Side-chain changes in a helical minibinder against an MbeB family mobilization protein

The surface covered by the binder ran along the helical N-terminal region of an MbeB family mobilization protein from Enterobacterales and took in a helical patch near its C-terminus. It comprised two largely hydrophobic areas separated by a polar stretch. The 80-residue binder met it mainly through its first helix, with support from the second. All structures were generated computationally, and the effects on binding were predicted from those interfaces rather than measured.

Target sequence: MNSLLTLAKDLEQKSKAQQQSTGEMLKAAFSEHEKSVRAELSESEKRISAAILDHDRKLSSAMSQRTKGMLRMVSQTWLTMRSIPFVRWLMAEDSFRSWSRMAALILFSLSLSSALTDF

Starting binder sequence: PSRSEIAIIKLLKLYMLQDEIDKLTKDALDKIYLLDNDGDKFSEKEKEKILKQIKDLIETIDSLNKEINQTISEIFKLQQ

Structure prediction before any mutation:
Amino acid sequence: MNSLLTLAKDLEQKSKAQQQSTGEMLKAAFSEHEKSVRAELSESEKRISAAILDHDRKLSSAMSQRTKGMLRMVSQTWLTMRSIPFVRWLMAEDSFRSWSRMAALILFSLSLSSALTDF
Amino acid sequence: PSRSEIAIIKLLKLYMLQDEIDKLTKDALDKIYLLDNDGDKFSEKEKEKILKQIKDLIETIDSLNKEINQTISEIFKLQQ
Repeated sequence: MNSLLTLAKDLEQKSKAQQQSTGEMLKAAFSEHEKSVRAELSESEKRISAAILDHDRKLSSAMSQRTKGMLRMVSQTWLTMRSIPFVRWLMAEDSFRSWSRMAALILFSLSLSSALTDF
Repeated sequence: PSRSEIAIIKLLKLYMLQDEIDKLTKDALDKIYLLDNDGDKFSEKEKEKILKQIKDLIETIDSLNKEINQTISEIFKLQQ
């Protein structure tokens, strides 16, 4: 009889199913990204520790260069460490289905990737 | 570019595709309900035009959904 209402129902159901499928796949992709960031952080901490120990054997007049490096390292590490709980909060199932939160996660991931690249 | 940077760019593409699908879906639903609620206010030619617009929107939505699924597949390939 009224195929328009059937068409509307089908369109709404397909839209909801696709949104849920896309959301689950994005959640999985960002979970894998979090693991990669943790591994990169661990390696960066090892490199920074090695650089600090090497500097301790050298002349103290390089302290302005090392202090600048340490300040840069602390800024990058602190920013990265704050992001992991924030990313996990964004990936919470109820929060993640909001497109505003998905946009925030995407923009934050781009910013974090840039910060790690500068390191 | 690194694999991580490529994956993030593809995630942005997914967001943009889904946002467009949501806009087109709303537009299609608005037209469907317009015909259901106020269809008697349109001539048969006007109804045929609106039905064609709905059909075109649904075809575009289907094409974009396929592009989303392909993009998701590409992201998983980057993880391997």

Each mutant was made from, and compared with, the best design so far, termed the incumbent. Changes always refer to binder residues.

1. The I32K mutant was expected to be a weaker binder than the starting design. In the first helix, I32 had rested against target L4, L7 and A8, whereas the lysine mutant could not be placed reliably. A charged amine was probably a poor substitute for a branched hydrocarbon on this nonpolar patch.

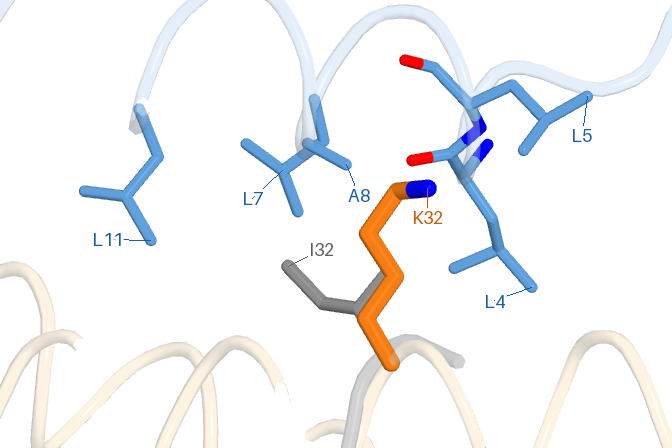
I32K laid onto the earlier pose, with the old side chain in gray, the new one in orange and target L4, L7 and A8 in blue. Only one of the repeated predictions is pictured each time, with dashes for its possible hydrogen bonds; only those that persist from model to model count as bonds in the text.

2. L11M gave what was expected to be a stronger binder, and it became the incumbent. The leucine, in the first helix, had touched target L26 and F30; methionine kept both and added target A29. Its longer, unbranched side chain seemed better able to follow this hydrophobic surface.

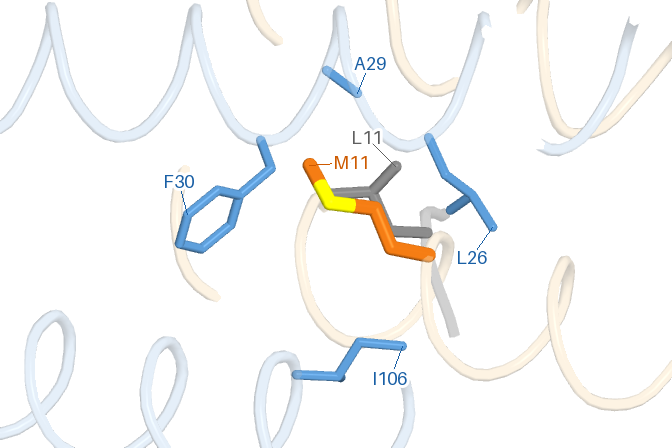
L11M beside target L26, A29, F30 and I106.

3. With L29Y, a much weaker binder was expected. L29, in the first helix, had sat among target A8, L11 and E12, and no dependable arrangement emerged for the mutant. The rigid, hydroxyl-bearing ring may have been too large for the space that leucine occupied.

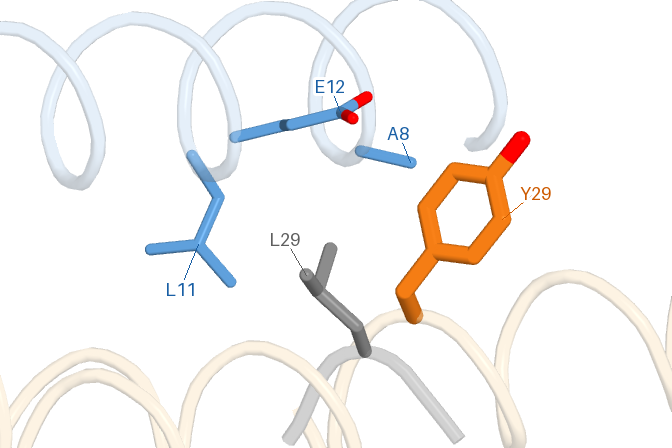
L29Y with target A8, L11 and E12.

4. N65Q, in the second helix, left the expected binding about the same and was not kept. Both amides lay against target Q18, which suggested that an extra methylene group made little difference at this polar contact.

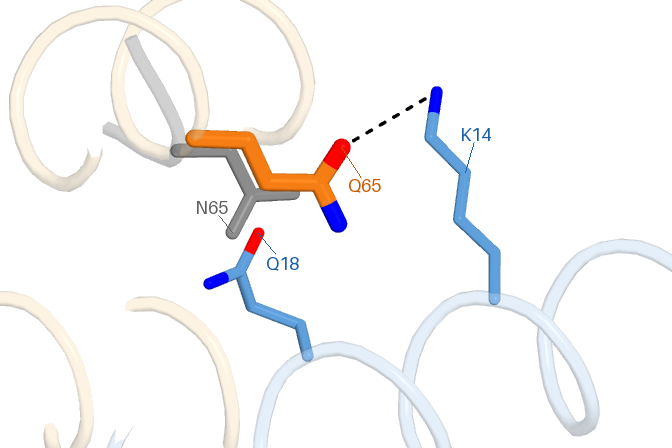
N65Q near target K14 and Q18.

5. The Y15K mutant was expected to bind about as well as the incumbent, which stayed in place. The tyrosine, in the first helix, had contacted target W99 and M102 and hydrogen-bonded to the W99 backbone, while lysine only grazed target L26. The lost contacts did not explain the neutral result, unless they had contributed little to begin with.

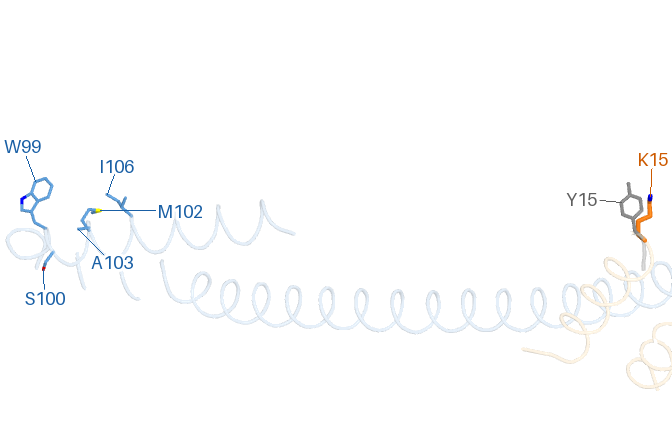
Y15K with target W99, M102, A103 and I106.

6. M11L/N65W was expected to be a far weaker binder. M11 had contacted target L26, A29 and F30, and N65 target Q18, but the mutant had no reliable placement. Reversing the favorable methionine change presumably cost something, and a bulky indole may have fitted poorly in the polar stretch, although N65W was not examined alone.

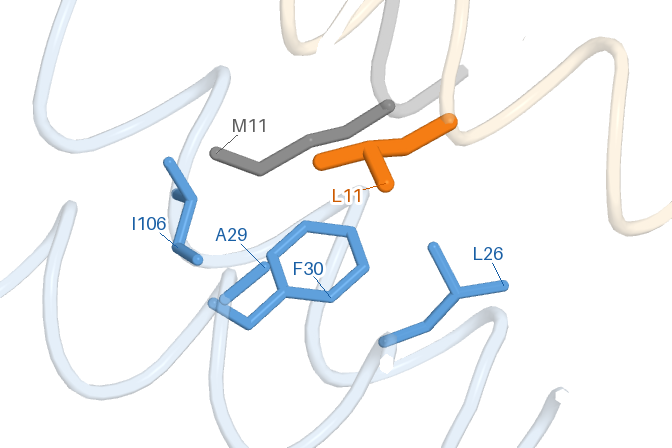
M11L among target L26, A29, F30 and I106.

7. A much weaker binder was also expected from L12V/L14F. In the first helix, L12 had met target I106, and L14 had met target T22 and L26; the mutant complex was too uncertain to interpret. Valine might have fallen short of its partner, or phenylalanine might have crowded the target helix, and this pair could not distinguish the two.

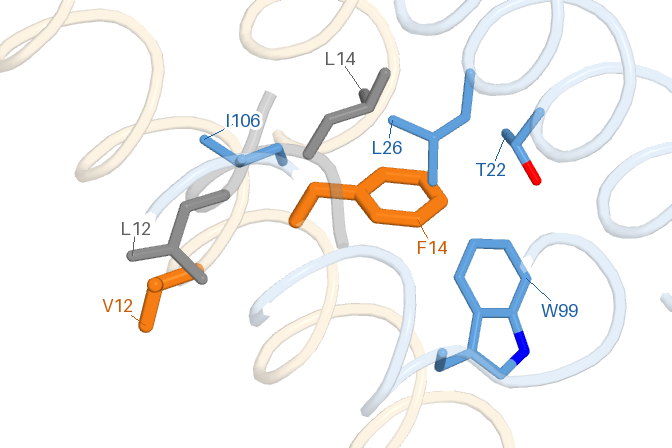
L12V/L14F with target T22, L26, W99 and I106.

8. Combining L12S/Y15R/L29E produced what was expected to be a far weaker binder. The original residues had covered target I106, target W99 and M102, and target A8, L11 and E12, respectively. No trustworthy binding geometry remained. Lost hydrophobic surface was a plausible cause, as was repulsion between the new glutamate and target E12, but no single change could be blamed.

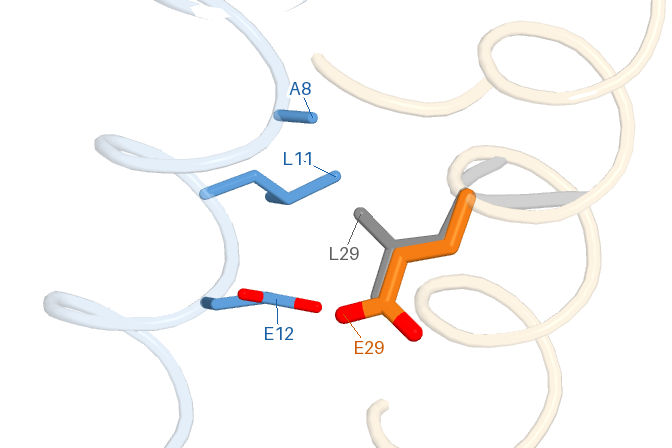
L29E laid onto the earlier pose, beside target A8, L11 and E12.

9. D22Q was expected to make the design a weaker binder. The aspartate, midway along the first helix, had hydrogen-bonded to target Q19, whereas glutamine merely brushed target Q19 and W99. The short carboxylate was apparently better positioned than the longer amide to accept that bond.

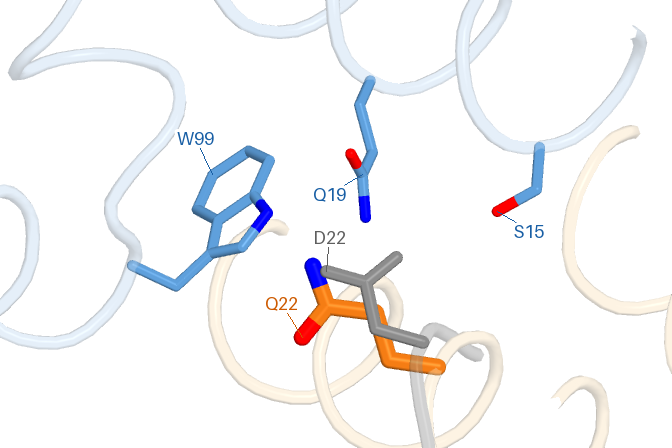
D22Q near target S15, Q19 and W99.

10. For I8T/N65D/Q79L, the expectation was a weaker binder. Binder position 8 kept target L110 but lost target H33, and D65 stayed against target Q18. Near the end of the second helix, L79 still touched target A29 and E32 but lacked glutamine's hydrogen bond to the A29 backbone. A new salt bridge between binder D62 and target K14 seemingly did not compensate, and the cost could not be divided among the changes.

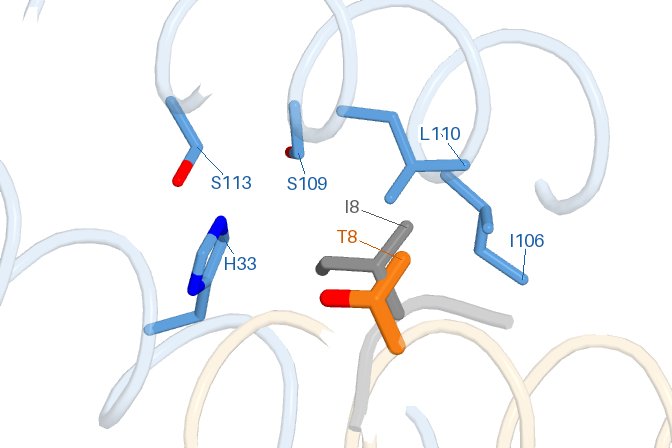
I8T with target H33, I106, S109 and L110.

11. The S4L mutant was expected to be a weaker binder than the incumbent. At the start of the first helix, serine had hydrogen-bonded to target H33, and leucine replaced this bond with nonpolar contact to target H33 and V37. A polar interaction appeared to be worth more than added hydrocarbon at this edge of the interface.

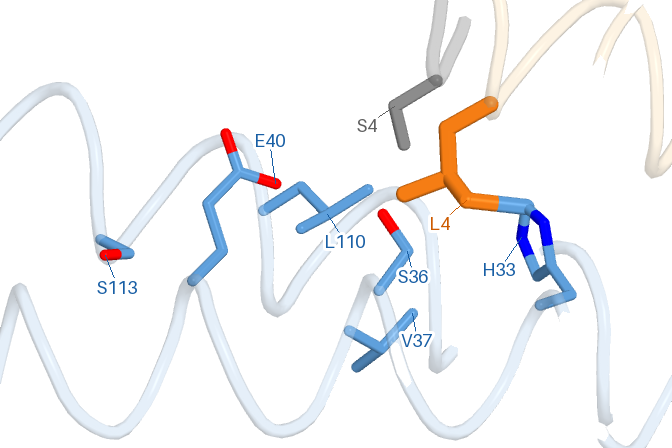
S4L beside target H33, S36, V37 and E40.

12. Y15F/L29F/D36G yielded a design expected to be a much weaker binder. It could not be positioned with confidence. The changes removed the hydroxyl from Y15, which had bonded to the target W99 backbone, put a ring where L29 had met target A8, L11 and E12, and deleted the side chain touching target L5. The ring at position 29 was suspect in light of L29Y, although glycine might also have loosened the helix.

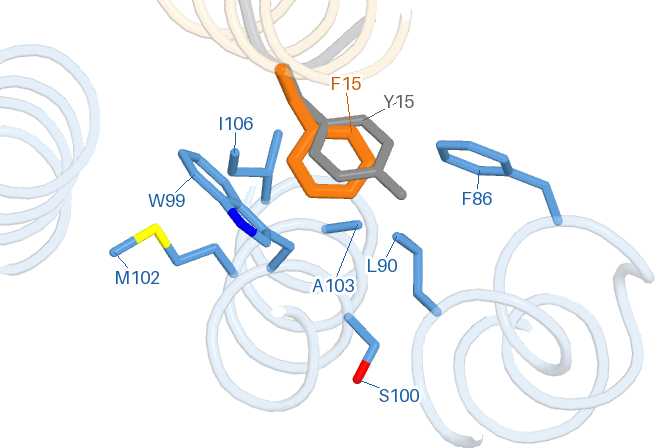
Y15F with target F86, L90, W99 and M102.

13. With L14I/L29K/Q79L, a far weaker binder was again expected. L14 had contacted target T22 and L26, L29 the patch around target A8, and Q79 target A29 and E32; the new contacts could not be established. Placing a charge at position 29 may have been costly, but its effect was not separated from those of the other changes.

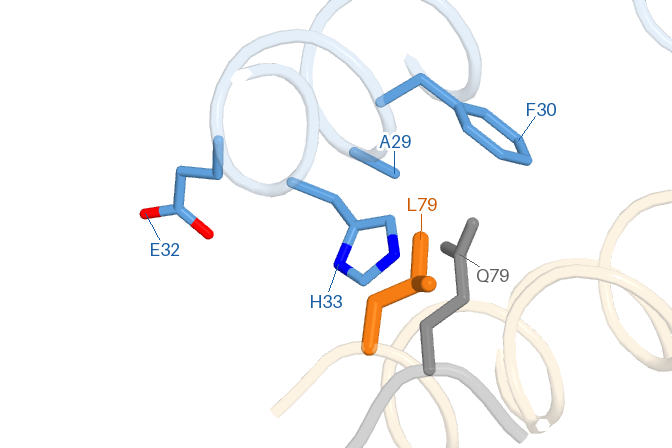
Q79L near target A29, F30, E32 and H33.

14. L14F alone was expected to be a much weaker binder. Leucine had fitted against target T22 and L26, and with phenylalanine no convincing complex was obtained, perhaps because the ring held the helices apart. This change was therefore sufficient to account for mutant 7, leaving the effect of L12V unknown.

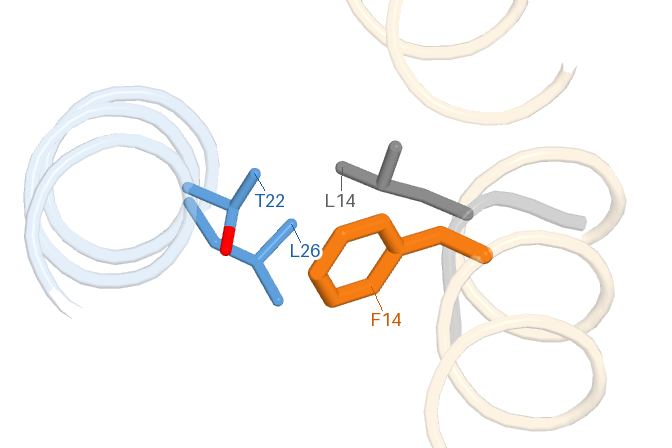
L14F beside target T22 and L26.

15. The I8A mutant was expected to be a stronger binder and replaced the incumbent. Isoleucine had contacted target H33 and L110, whereas alanine scarcely reached H33, but binder M11 now met that histidine. The smaller residue may have made room for the methionine, and alanine also favors a helix more than the β-branched isoleucine or threonine does.

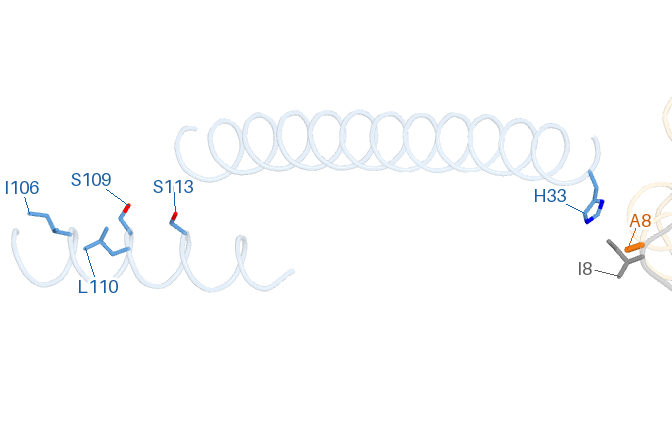
I8A with target H33, I106, S109 and L110.

16. From Y15I/I72F a stronger binder was expected, and both changes were carried forward. In the incumbent, Y15 no longer held any consistent contact, while I15 reached target L26 and W99. In the second helix, F72 stayed against target M25. Binder D19, D36 and I68 gained contacts with target I84, L4 and M25, respectively, and binder L14, I58 and Q79 lost those with target T22, L7 and A29. The binder seemed to have settled into a better hydrophobic fit, though neither change could be credited alone.

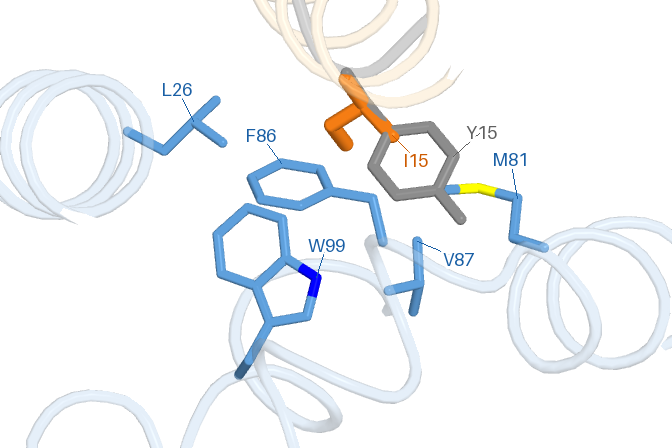
Y15I, with the old binder laid onto the new pose, among target L26, M81, F86, V87 and W99.

17. S4N/A7V/L14V was expected to be a stronger binder and became the incumbent. S4 had by then only skimmed target H33, S36 and E40, whereas asparagine hydrogen-bonded to S36 and E40. V7 touched target H33, where alanine had lacked a steady partner, and V14 retained target L26. Binder F72 gained target T22 and L26, and binder F76 gained target M25, while the recent contacts of binder D19 and I68 disappeared. Longer polar reach and added nonpolar contact may both have helped, but the changes were not tested separately.

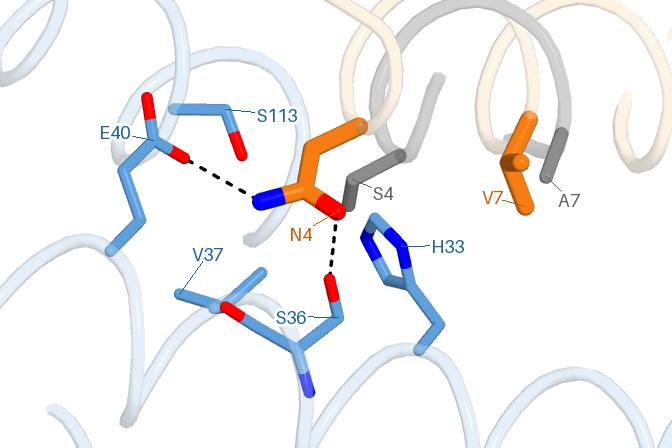
S4N/A7V beside target H33, S36, V37 and E40.

The best design overall was mutant 17, which carried S4N/A7V/I8A/L11M/L14V/Y15I/I72F. It was expected to be a far stronger binder than the starting design, and its interface was modelled with confidence.

Final binder sequence: PSRNEIVAIKMLKVIMLQDEIDKLTKDALDKIYLLDNDGDKFSEKEKEKILKQIKDLIETIDSLNKEINQTFSEIFKLQQ

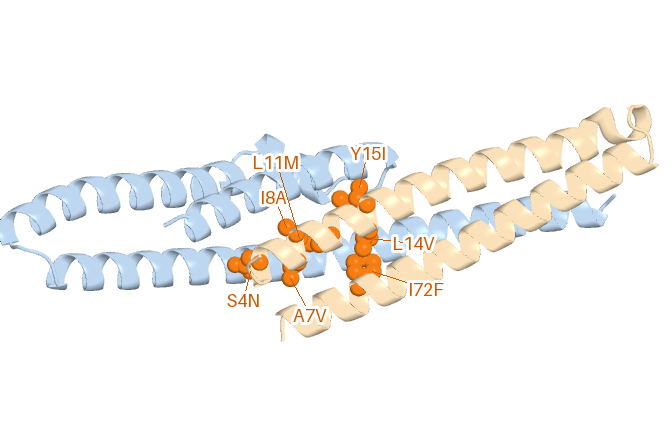
The whole final complex, with the target in pale blue, the binder in pale orange and the side chains that differ from the start as orange spheres.

Taken together, the predictions favored a binder that matched both hydrophobic areas with nonpolar side chains of suitable size. At the target's N-terminal end, binder L29 and I32 covered target L4, L7, A8 and L11. In the other area, a flexible methionine at binder position 11 spanned target L26, A29, F30, H33 and I106, with a small alanine nearby at position 8 and binder L12 against target A103, I106 and L107. Compact aliphatic residues at binder positions 7, 14 and 15 and an aromatic ring at 72 completed this surface, although they were favored only in combinations.

The polar parts of the target were best served, in the models, by hydrogen-bonding side chains: binder N4 for target S36 and E40, binder Q18 for target T22, binder D22 for target Q19, and binder Y33 for target E12. Either amide sufficed at binder position 65. The predictions argued most clearly against aromatic rings at binder positions 14 and 29, and also against lysine at 32, leucine at 4 and glutamine at 22. Every mutant that replaced L29 was expected to be a far weaker binder, which favored leaving that leucine in place.